Mutating a nanobody against a DUF1364 family protein

The target was a DUF1364 family protein from Comamonadaceae: MTFARKPYERKPQPLYAPMHRTGSYAKPAPAAAIAKTEPKRNPHLLSMARGQSCVLRVEEVCNRDPATVVAAHSNLGIHGKAGARKADDQYHVHACSACHQWLDQGPAPAAIKECAFMAGHLWMVDMWRGIVAGFLDGTPKDRAAAQWALDQLNATPAGQGDLE

The starting binder was a nanobody (VHH) of 123 residues: QVQLVESGGGLVQAGGSLRLSCTASGRTSSIYIMAWFRQAPGKERDRVSAINWKRGRTWYHDSVKGRFTISRDNAKNTVYLQMNSLKPEDTAVYYCAASGRRFPLNWGDFEYWGQGTQVTVSS

This is the structural model for those sequences.
Amino acid sequence: MTFARKPYERKPQPLYAPMHRTGSYAKPAPAAAIAKTEPKRNPHLLSMARGQSCVLRVEEVCNRDPATVVAAHSNLGIHGKAGARKADDQYHVHACSACHQWLDQGPAPAAIKECAFMAGHLWMVDMWRGIVAGFLDGTPKDRAAAQWALDQLNATPAGQGDLE
Amino acid sequence: QVQLVESGGGLVQAGGSLRLSCTASGRTSSIYIMAWFRQAPGKERDRVSAINWKRGRTWYHDSVKGRFTISRDNAKNTVYLQMNSLKPEDTAVYYCAASGRRFPLNWGDFEYWGQGTQVTVSS
Repeated sequence: MTFARKPYERKPQPLYAPMHRTGSYAKPAPAAAIAKTEPKRNPHLLSMARGQSCVLRVEEVCNRDPATVVAAHSNLGIHGKAGARKADDQYHVHACSACHQWLDQGPAPAAIKECAFMAGHLWMVDMWRGIVAGFLDGTPKDRAAAQWALDQLNATPAGQGDLE
Repeated sequence: QVQLVESGGGLVQAGGSLRLSCTASGRTSSIYIMAWFRQAPGKERDRVSAINWKRGRTWYHDSVKGRFTISRDNAKNTVYLQMNSLKPEDTAVYYCAASGRRFPLNWGDFEYWGQGTQVTVSS
């Protein structure tokens, strides 16, 4: 197994298949410019990073200090990043200050940073699913924000009343 | 301030069953999530199953869904993992863990750990 026990191989884990790596990631046709979309923002979702563990855990970078964890946005254009415009809020990870700086400004190749972000984002989706399903306790605002993120990602788990 | 004591591991043939137990003591009111992790040699600890301590809602890794059942007995401060239809790939050291953090996701989010109990599933 390429990953330890393949927790990231669950078929409903949408980061690999349905969200960004569907066959429809936005390679623009030459003449069909991708319309600029309104930024998707959810400040409460970002505030939920407070006191959480870093999900990037970059080798020899991570400080493992929950007090420094913030919502770190994706740097990928397909997530809405463009110049000073941040990616849409559903495309963030909980990152300690050191891993956040590494992601944004560290010397690693972009492909390595992208892989680290995507792996961490799978943990974010698992957390949001846990909150929505009631496994993880959350305030009504937490559940609404998690549901919002899953809706933007089309990542609501199968079986939430979908298959009858 | 929370101590976790595990029991119930052992050697079992494929297709067999085991029940692990984990009893918590100390400041158990601070526990939010109890979980079972497992670690095979050379691999990281992976979350197998977890339970919301107060609400009883459960989570299962896809590789164990339908075979493993996590449950609790709040009167005994004990969490159980019933493992049925065991396979050789279930062989690992199983750890009980507890967290008071708000959204514990992986092993780094858990403050309290048992010593681990070996489960070996022979072909």

The site combined two parts of the target. One ran from helical M48 into a loop containing Q52, S53, V55 and R57. The other included helical W123, M127 and I131, a loop from G134 to D137, and helical D142 and R143. Numbering is sequential along each chain, and every mutation was in the binder. Nothing here was measured experimentally; both structures and binding effects are computational predictions.

Trial 1 made D109→P in CDR3, where the aspartate had hydrogen bonded to target S53. Think of it as a predicted downgrade to binding. The variant could not be placed reliably on the target, so its contacts were unknown. Proline may have hurt by removing the polar side chain or constraining the loop. The starting design remained the current lead.

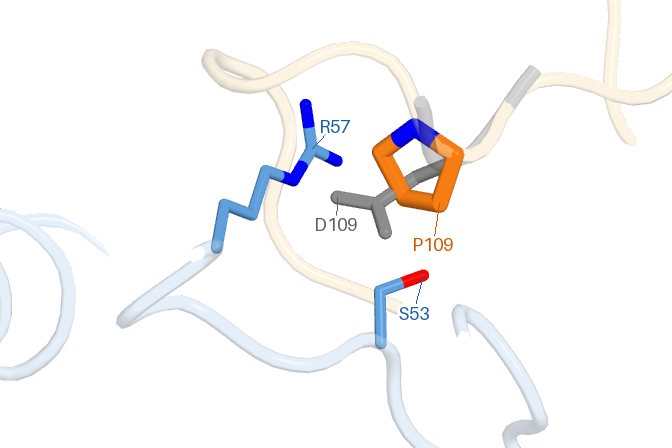
D109→P is overlaid on the earlier pose near target S53 and R57, with the old side chain gray, the new one orange and target residues blue. Here and below, any dashes link polar atoms that lie close in one sampled model; the text goes by what most predictions agree on, which may be fewer bonds.

Trial 2 made I33→E in CDR1, replacing a side chain that lay against target F135 and L136. What this did to predicted binding was essentially nothing, and it was not kept. Glutamate still touched F135 but not L136, and in the shifted pose binder N52 lost its hydrogen bond to target D137. The glutamate's carbon stem may have partly stood in for isoleucine.

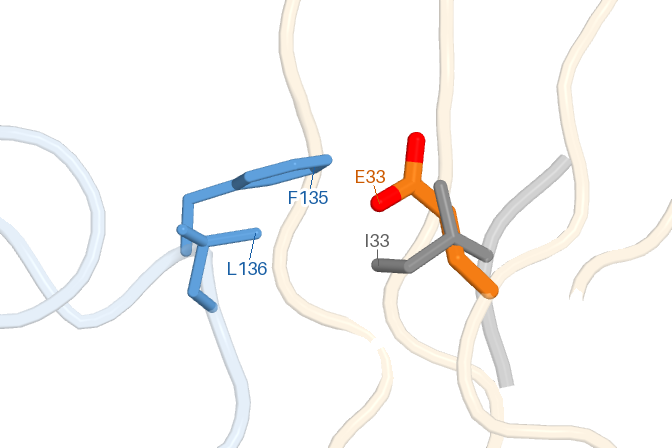
I33→E is shown with target F135 and L136.

Trial 3 made N52→D in CDR2. The asparagine had hydrogen bonded to target D137 and the backbone of target F135. Once aspartate was in the sequence, predicted affinity was far lower, and the current lead stood. No dependable pose emerged, but the chemistry suggests a cause: aspartate lacks the amide's hydrogen bond donor and would put a negative charge beside D137.

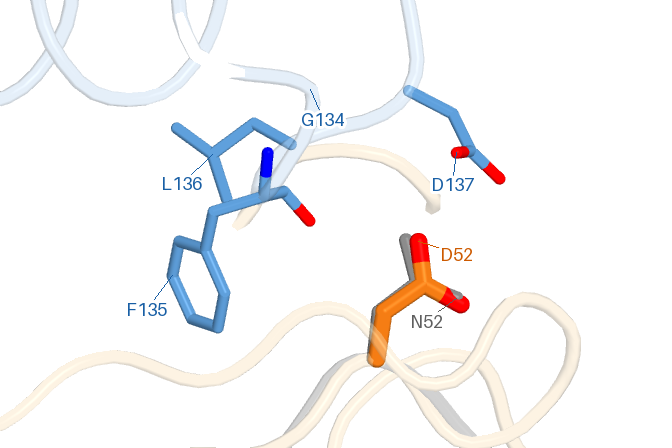
N52→D is overlaid on the earlier pose beside target G134 through D137.

Trial 4 combined T58→R in CDR2 with R101→L in CDR3. The threonine had only grazed target F135, while R101 had hydrogen bonded to target S53. The pair spared predicted affinity without improving it and was set aside. The binder shifted, its R58 formed a salt bridge with target E164, and its L101 just brushed target G51 and S53. A gain may have offset a loss, or neither contact mattered much.

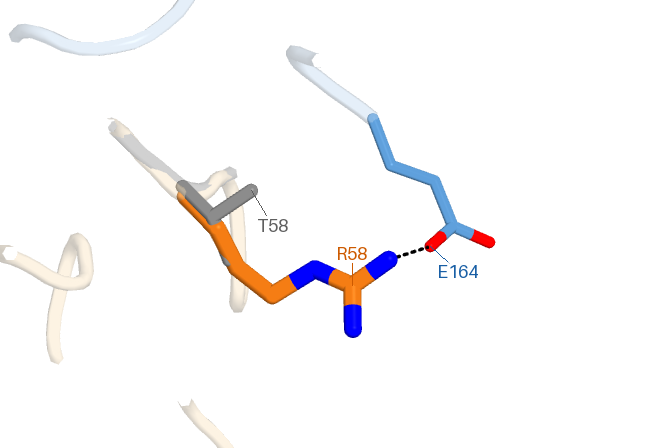
T58→R is shown with target E164, with the old binder overlaid on the new pose.

Trial 5 made F103→W in CDR3, where phenylalanine had nestled among target M48, Q52, M127, I131 and L136. The model said this strengthened the interface, and the variant became the current lead. In an adjusted pose, tryptophan kept all those neighbors, reached target D142 and hydrogen bonded to the backbone of target D137. Its larger ring probably filled this mostly hydrophobic pocket better, while its NH offered a donor that phenylalanine lacks.

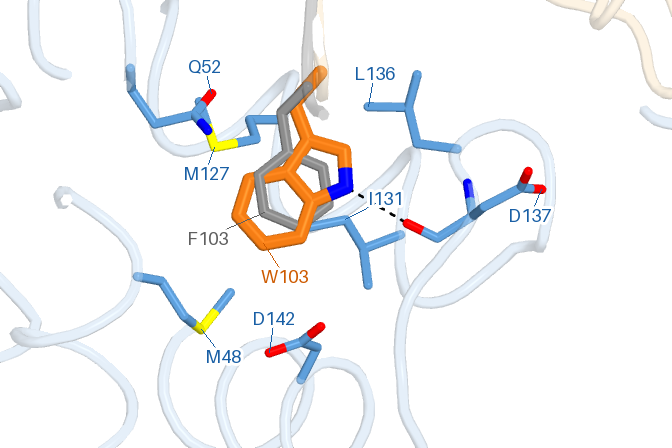
F103→W is shown with target M48, Q52, M127, I131, L136, D137 and D142.

Trial 6 paired N52→T with R55→S in CDR2. N52 had hydrogen bonded to the target's F135 backbone and D137, and R55 had formed a salt bridge with that same aspartate. Against this target, the variant was a worse predicted binder than the current lead. T52 merely rested on F135, and S55 scarcely reached D137. As the pose moved, binder R57 gained a hydrogen bond to the target's G134 backbone, but binder I33 and L105 lost contact with target L136 and W123, respectively. The lost polar contacts were a plausible cause, though neither mutation could be blamed alone.

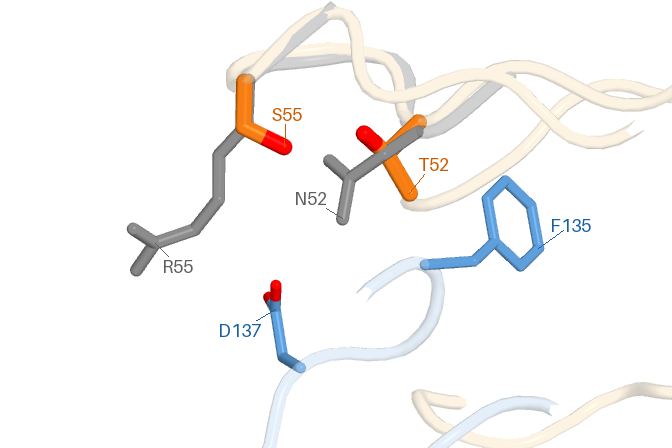
N52→T and R55→S are shown with target F135 and D137, with the old binder overlaid on the new pose.

Trial 7 made D109→W. In the current lead, this aspartate had both a hydrogen bond to target S53 and a salt bridge with target R57. The mutation is best read as a step down in predicted binding, and it was dropped. Tryptophan leaned against that arginine but made neither polar interaction, while binder L105 gained contact with target V55 in the altered pose. Together with the proline result, this suggested that the site preferred a small acidic partner here.

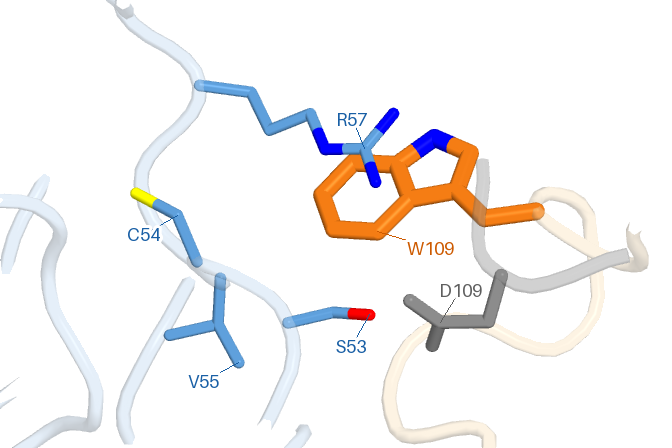
D109→W is shown with target S53, C54, V55 and R57.

Trial 8 combined R55→D with N106→D in CDR3. R55 had been paired with target D137, and N106 had touched target W123. What the variant did to predicted binding was reduce it sharply, so the current lead stayed. The pose changed and D106 formed a salt bridge with target R57, but D55 only skimmed target G134, and binder N52 lost its bond to D137. Repulsion from reversing a charge near D137 was a likely contributor, although the two mutations were not separated.

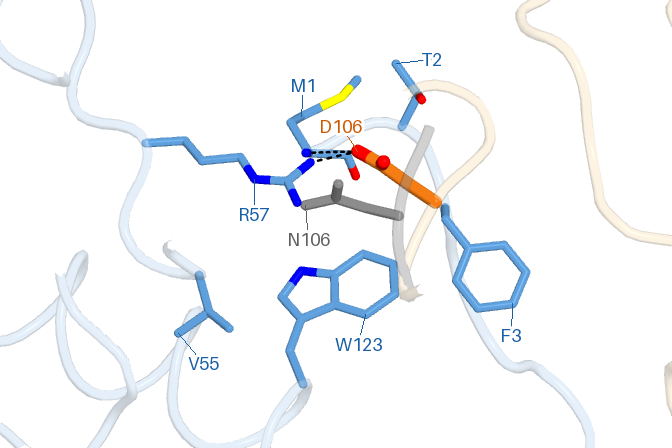
N106→D is shown with nearby target residues, including V55, R57 and W123.

Trial 9 made I33→Y, changing the isoleucine beside target F135 and L136. With tyrosine in the sequence, expected affinity was about unchanged, and isoleucine was retained. Tyrosine kept both contacts in a shifted pose and added a hydrogen bond to the target's D137 backbone. Given the glutamate result too, this position seemed tolerant. An extra hydrogen bond need not help, since its partners must first give up bonds to water.

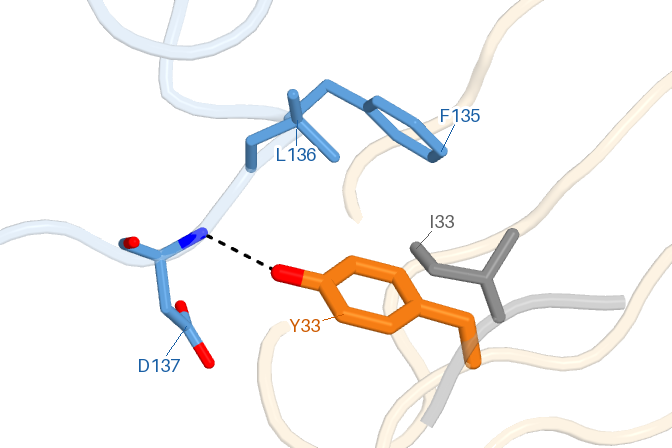
I33→Y is shown with target F135, L136 and D137.

Trial 10 made N52→Q, lengthening the amide side chain that bonded to the target's F135 backbone and D137. The mutation compromised predicted affinity and was not carried forward. Glutamine made both hydrogen bonds and pressed against F135, but binder I33 lost contact with target L136. These contacts did not fully explain the result. The extra methylene may have fitted awkwardly where asparagine had both suitable chemistry and suitable length.

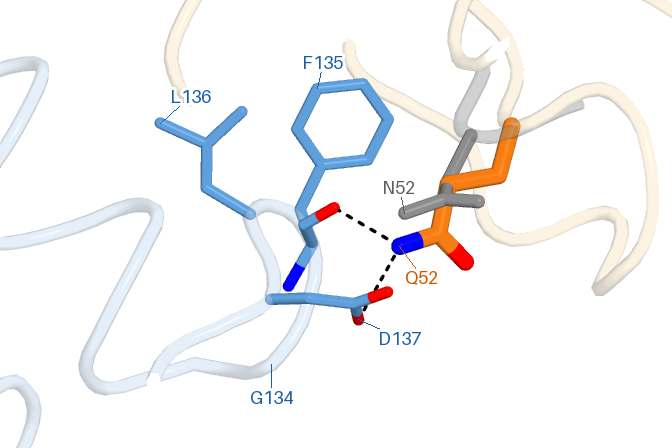
N52→Q is shown with target G134 through D137.

Trial 11 made A50→Y in CDR2, where alanine had touched target F135. The model said this left the interface about as strong as before, so alanine stayed. Tyrosine also met F135, but the binder moved and its I33 lost that contact. The larger side chain seemed to trade one contact for another.

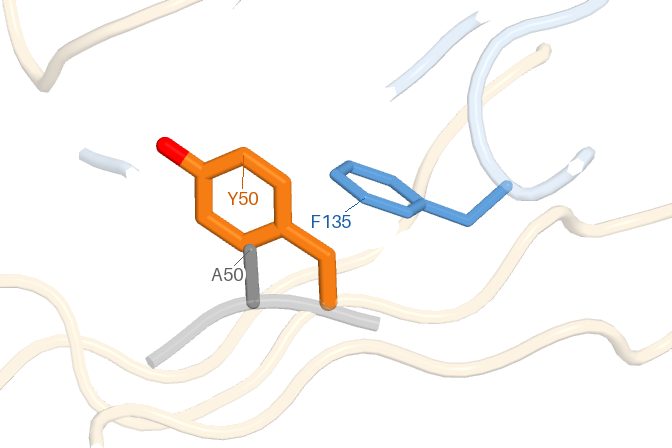
A50→Y is shown with target F135.

Trial 12 combined R57→V in the binder's CDR2 with N106→R. Binder R57 had lain against target G134 and F135, and N106 against target W123. This variant was a better predicted binder than the current lead and replaced it. In the new pose, V57 kept the same neighbors. R106 hydrogen bonded to the target's V55 backbone and lay along target V55, R57 and W123. Its longer reach may have outweighed the nearby positive charge of target R57, while valine may have held its contacts with less flexibility to lose. Either mutation, or both, could have supplied the gain.

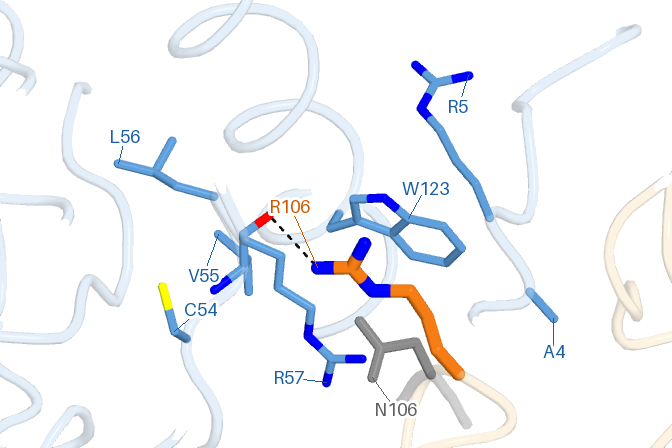
N106→R is shown with nearby target residues, including V55, R57 and W123.

Trial 13 made W103→R and R106→N. W103 had occupied the pocket around target M127 and I131, while R106 had contacted target V55, R57 and W123. Think of this pair as a large downgrade to predicted binding; neither mutation was kept. R103 retained the bond to the target's D137 backbone and formed a salt bridge with target D142, but lost target M48 and Q52. N106 touched only W123. The pose moved, and binder N52 lost its bond to D137. Binder R47 gained contact with W123 and a salt bridge to target D126, and binder R102 gained one to D137. New charge pairs apparently could not replace aromatic packing, although the reversion at 106 may have shared the blame.

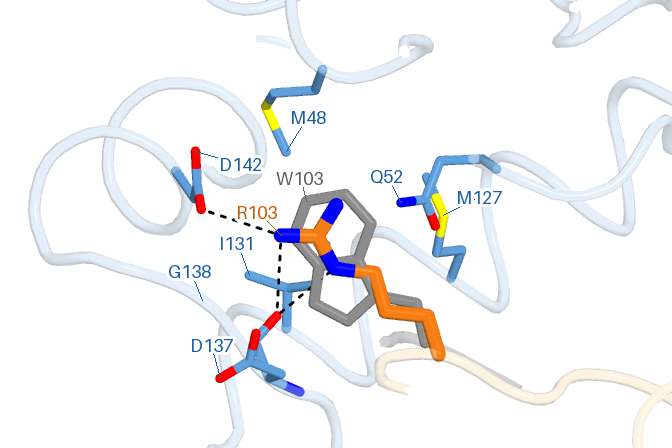
W103→R is shown with target residues including M48, Q52, M127, I131, D137 and D142.

Trial 14 made G100→V in CDR3, at a glycine with no consistent target contact. Its effect on predicted binding was essentially nil, and the current lead was unchanged. Valine found no lasting partner either, which probably explained the indifference, although binder N52 stopped packing against target F135.

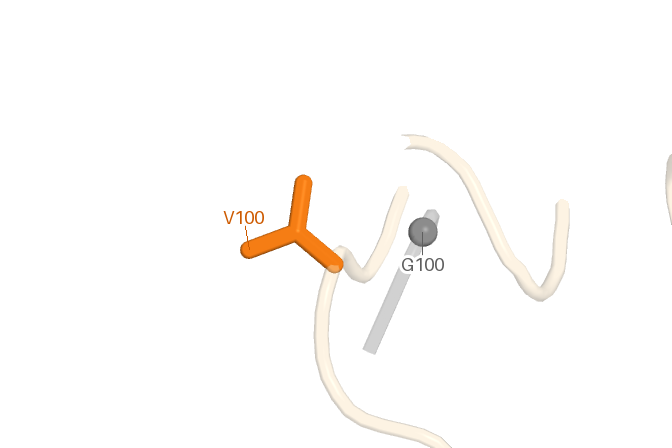
G100→V is shown with no target residue close enough to draw.

Trial 15 made Y32→R in CDR1. The tyrosine had rested against target D137 and hydrogen bonded to its backbone. Once arginine was in place, predicted affinity was higher, and the variant became the current lead. R32 formed a salt bridge with D137, and the adjusted pose brought the binder's framework R47 against target F135. A complementary charge probably suited this aspartate better than a neutral ring had.

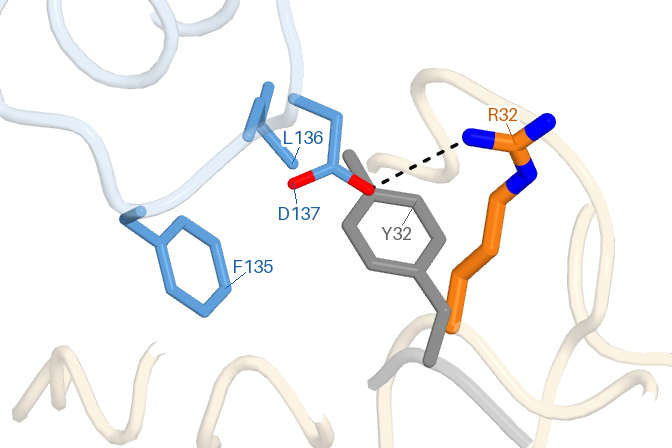
Y32→R is shown with target F135, L136 and D137.

The best design overall carried Y32→R, R57→V, F103→W and N106→R. Its interface was modelled with confidence, and it was predicted to bind far better than the start. Its sequence was: QVQLVESGGGLVQAGGSLRLSCTASGRTSSIRIMAWFRQAPGKERDRVSAINWKRGVTWYHDSVKGRFTISRDNAKNTVYLQMNSLKPEDTAVYYCAASGRRWPLRWGDFEYWGQGTQVTVSS

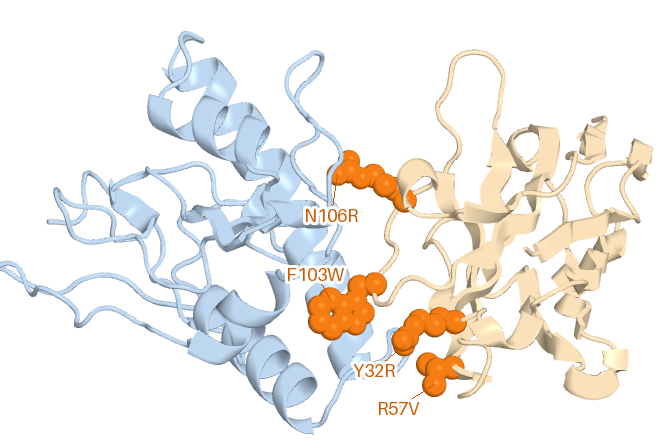
The final complex is shown with the target pale blue, the binder pale orange and side chains that differ from the start as orange spheres.

For this target, the predictions favor a large aromatic at binder position 103, with tryptophan both filling the pocket and bonding to the target's D137 backbone. Around D137 they favor donors and positive charge, namely asparagine at binder 52 and arginine at 32. Arginine at binder 55 also seems worth keeping, though it was only changed in pairs and ended up bonded to the target's G134 backbone, near target R143. Facing target S53 and R57, they favor aspartate at binder 109. Arginine at binder 106 and valine at binder 57 are supported as a pair. Binder I33, A50 and W59 supply nonpolar contact around target F135, with no predicted benefit from tyrosine at 33 or 50.

The predictions argue against acid or extra length at binder 52, and against proline or tryptophan at 109. Less directly, they discourage acid at 55 and trading the ring at 103 for a charge. An added salt bridge or hydrogen bond is not enough by itself, and should be weighed against what the rest of the interface gives up.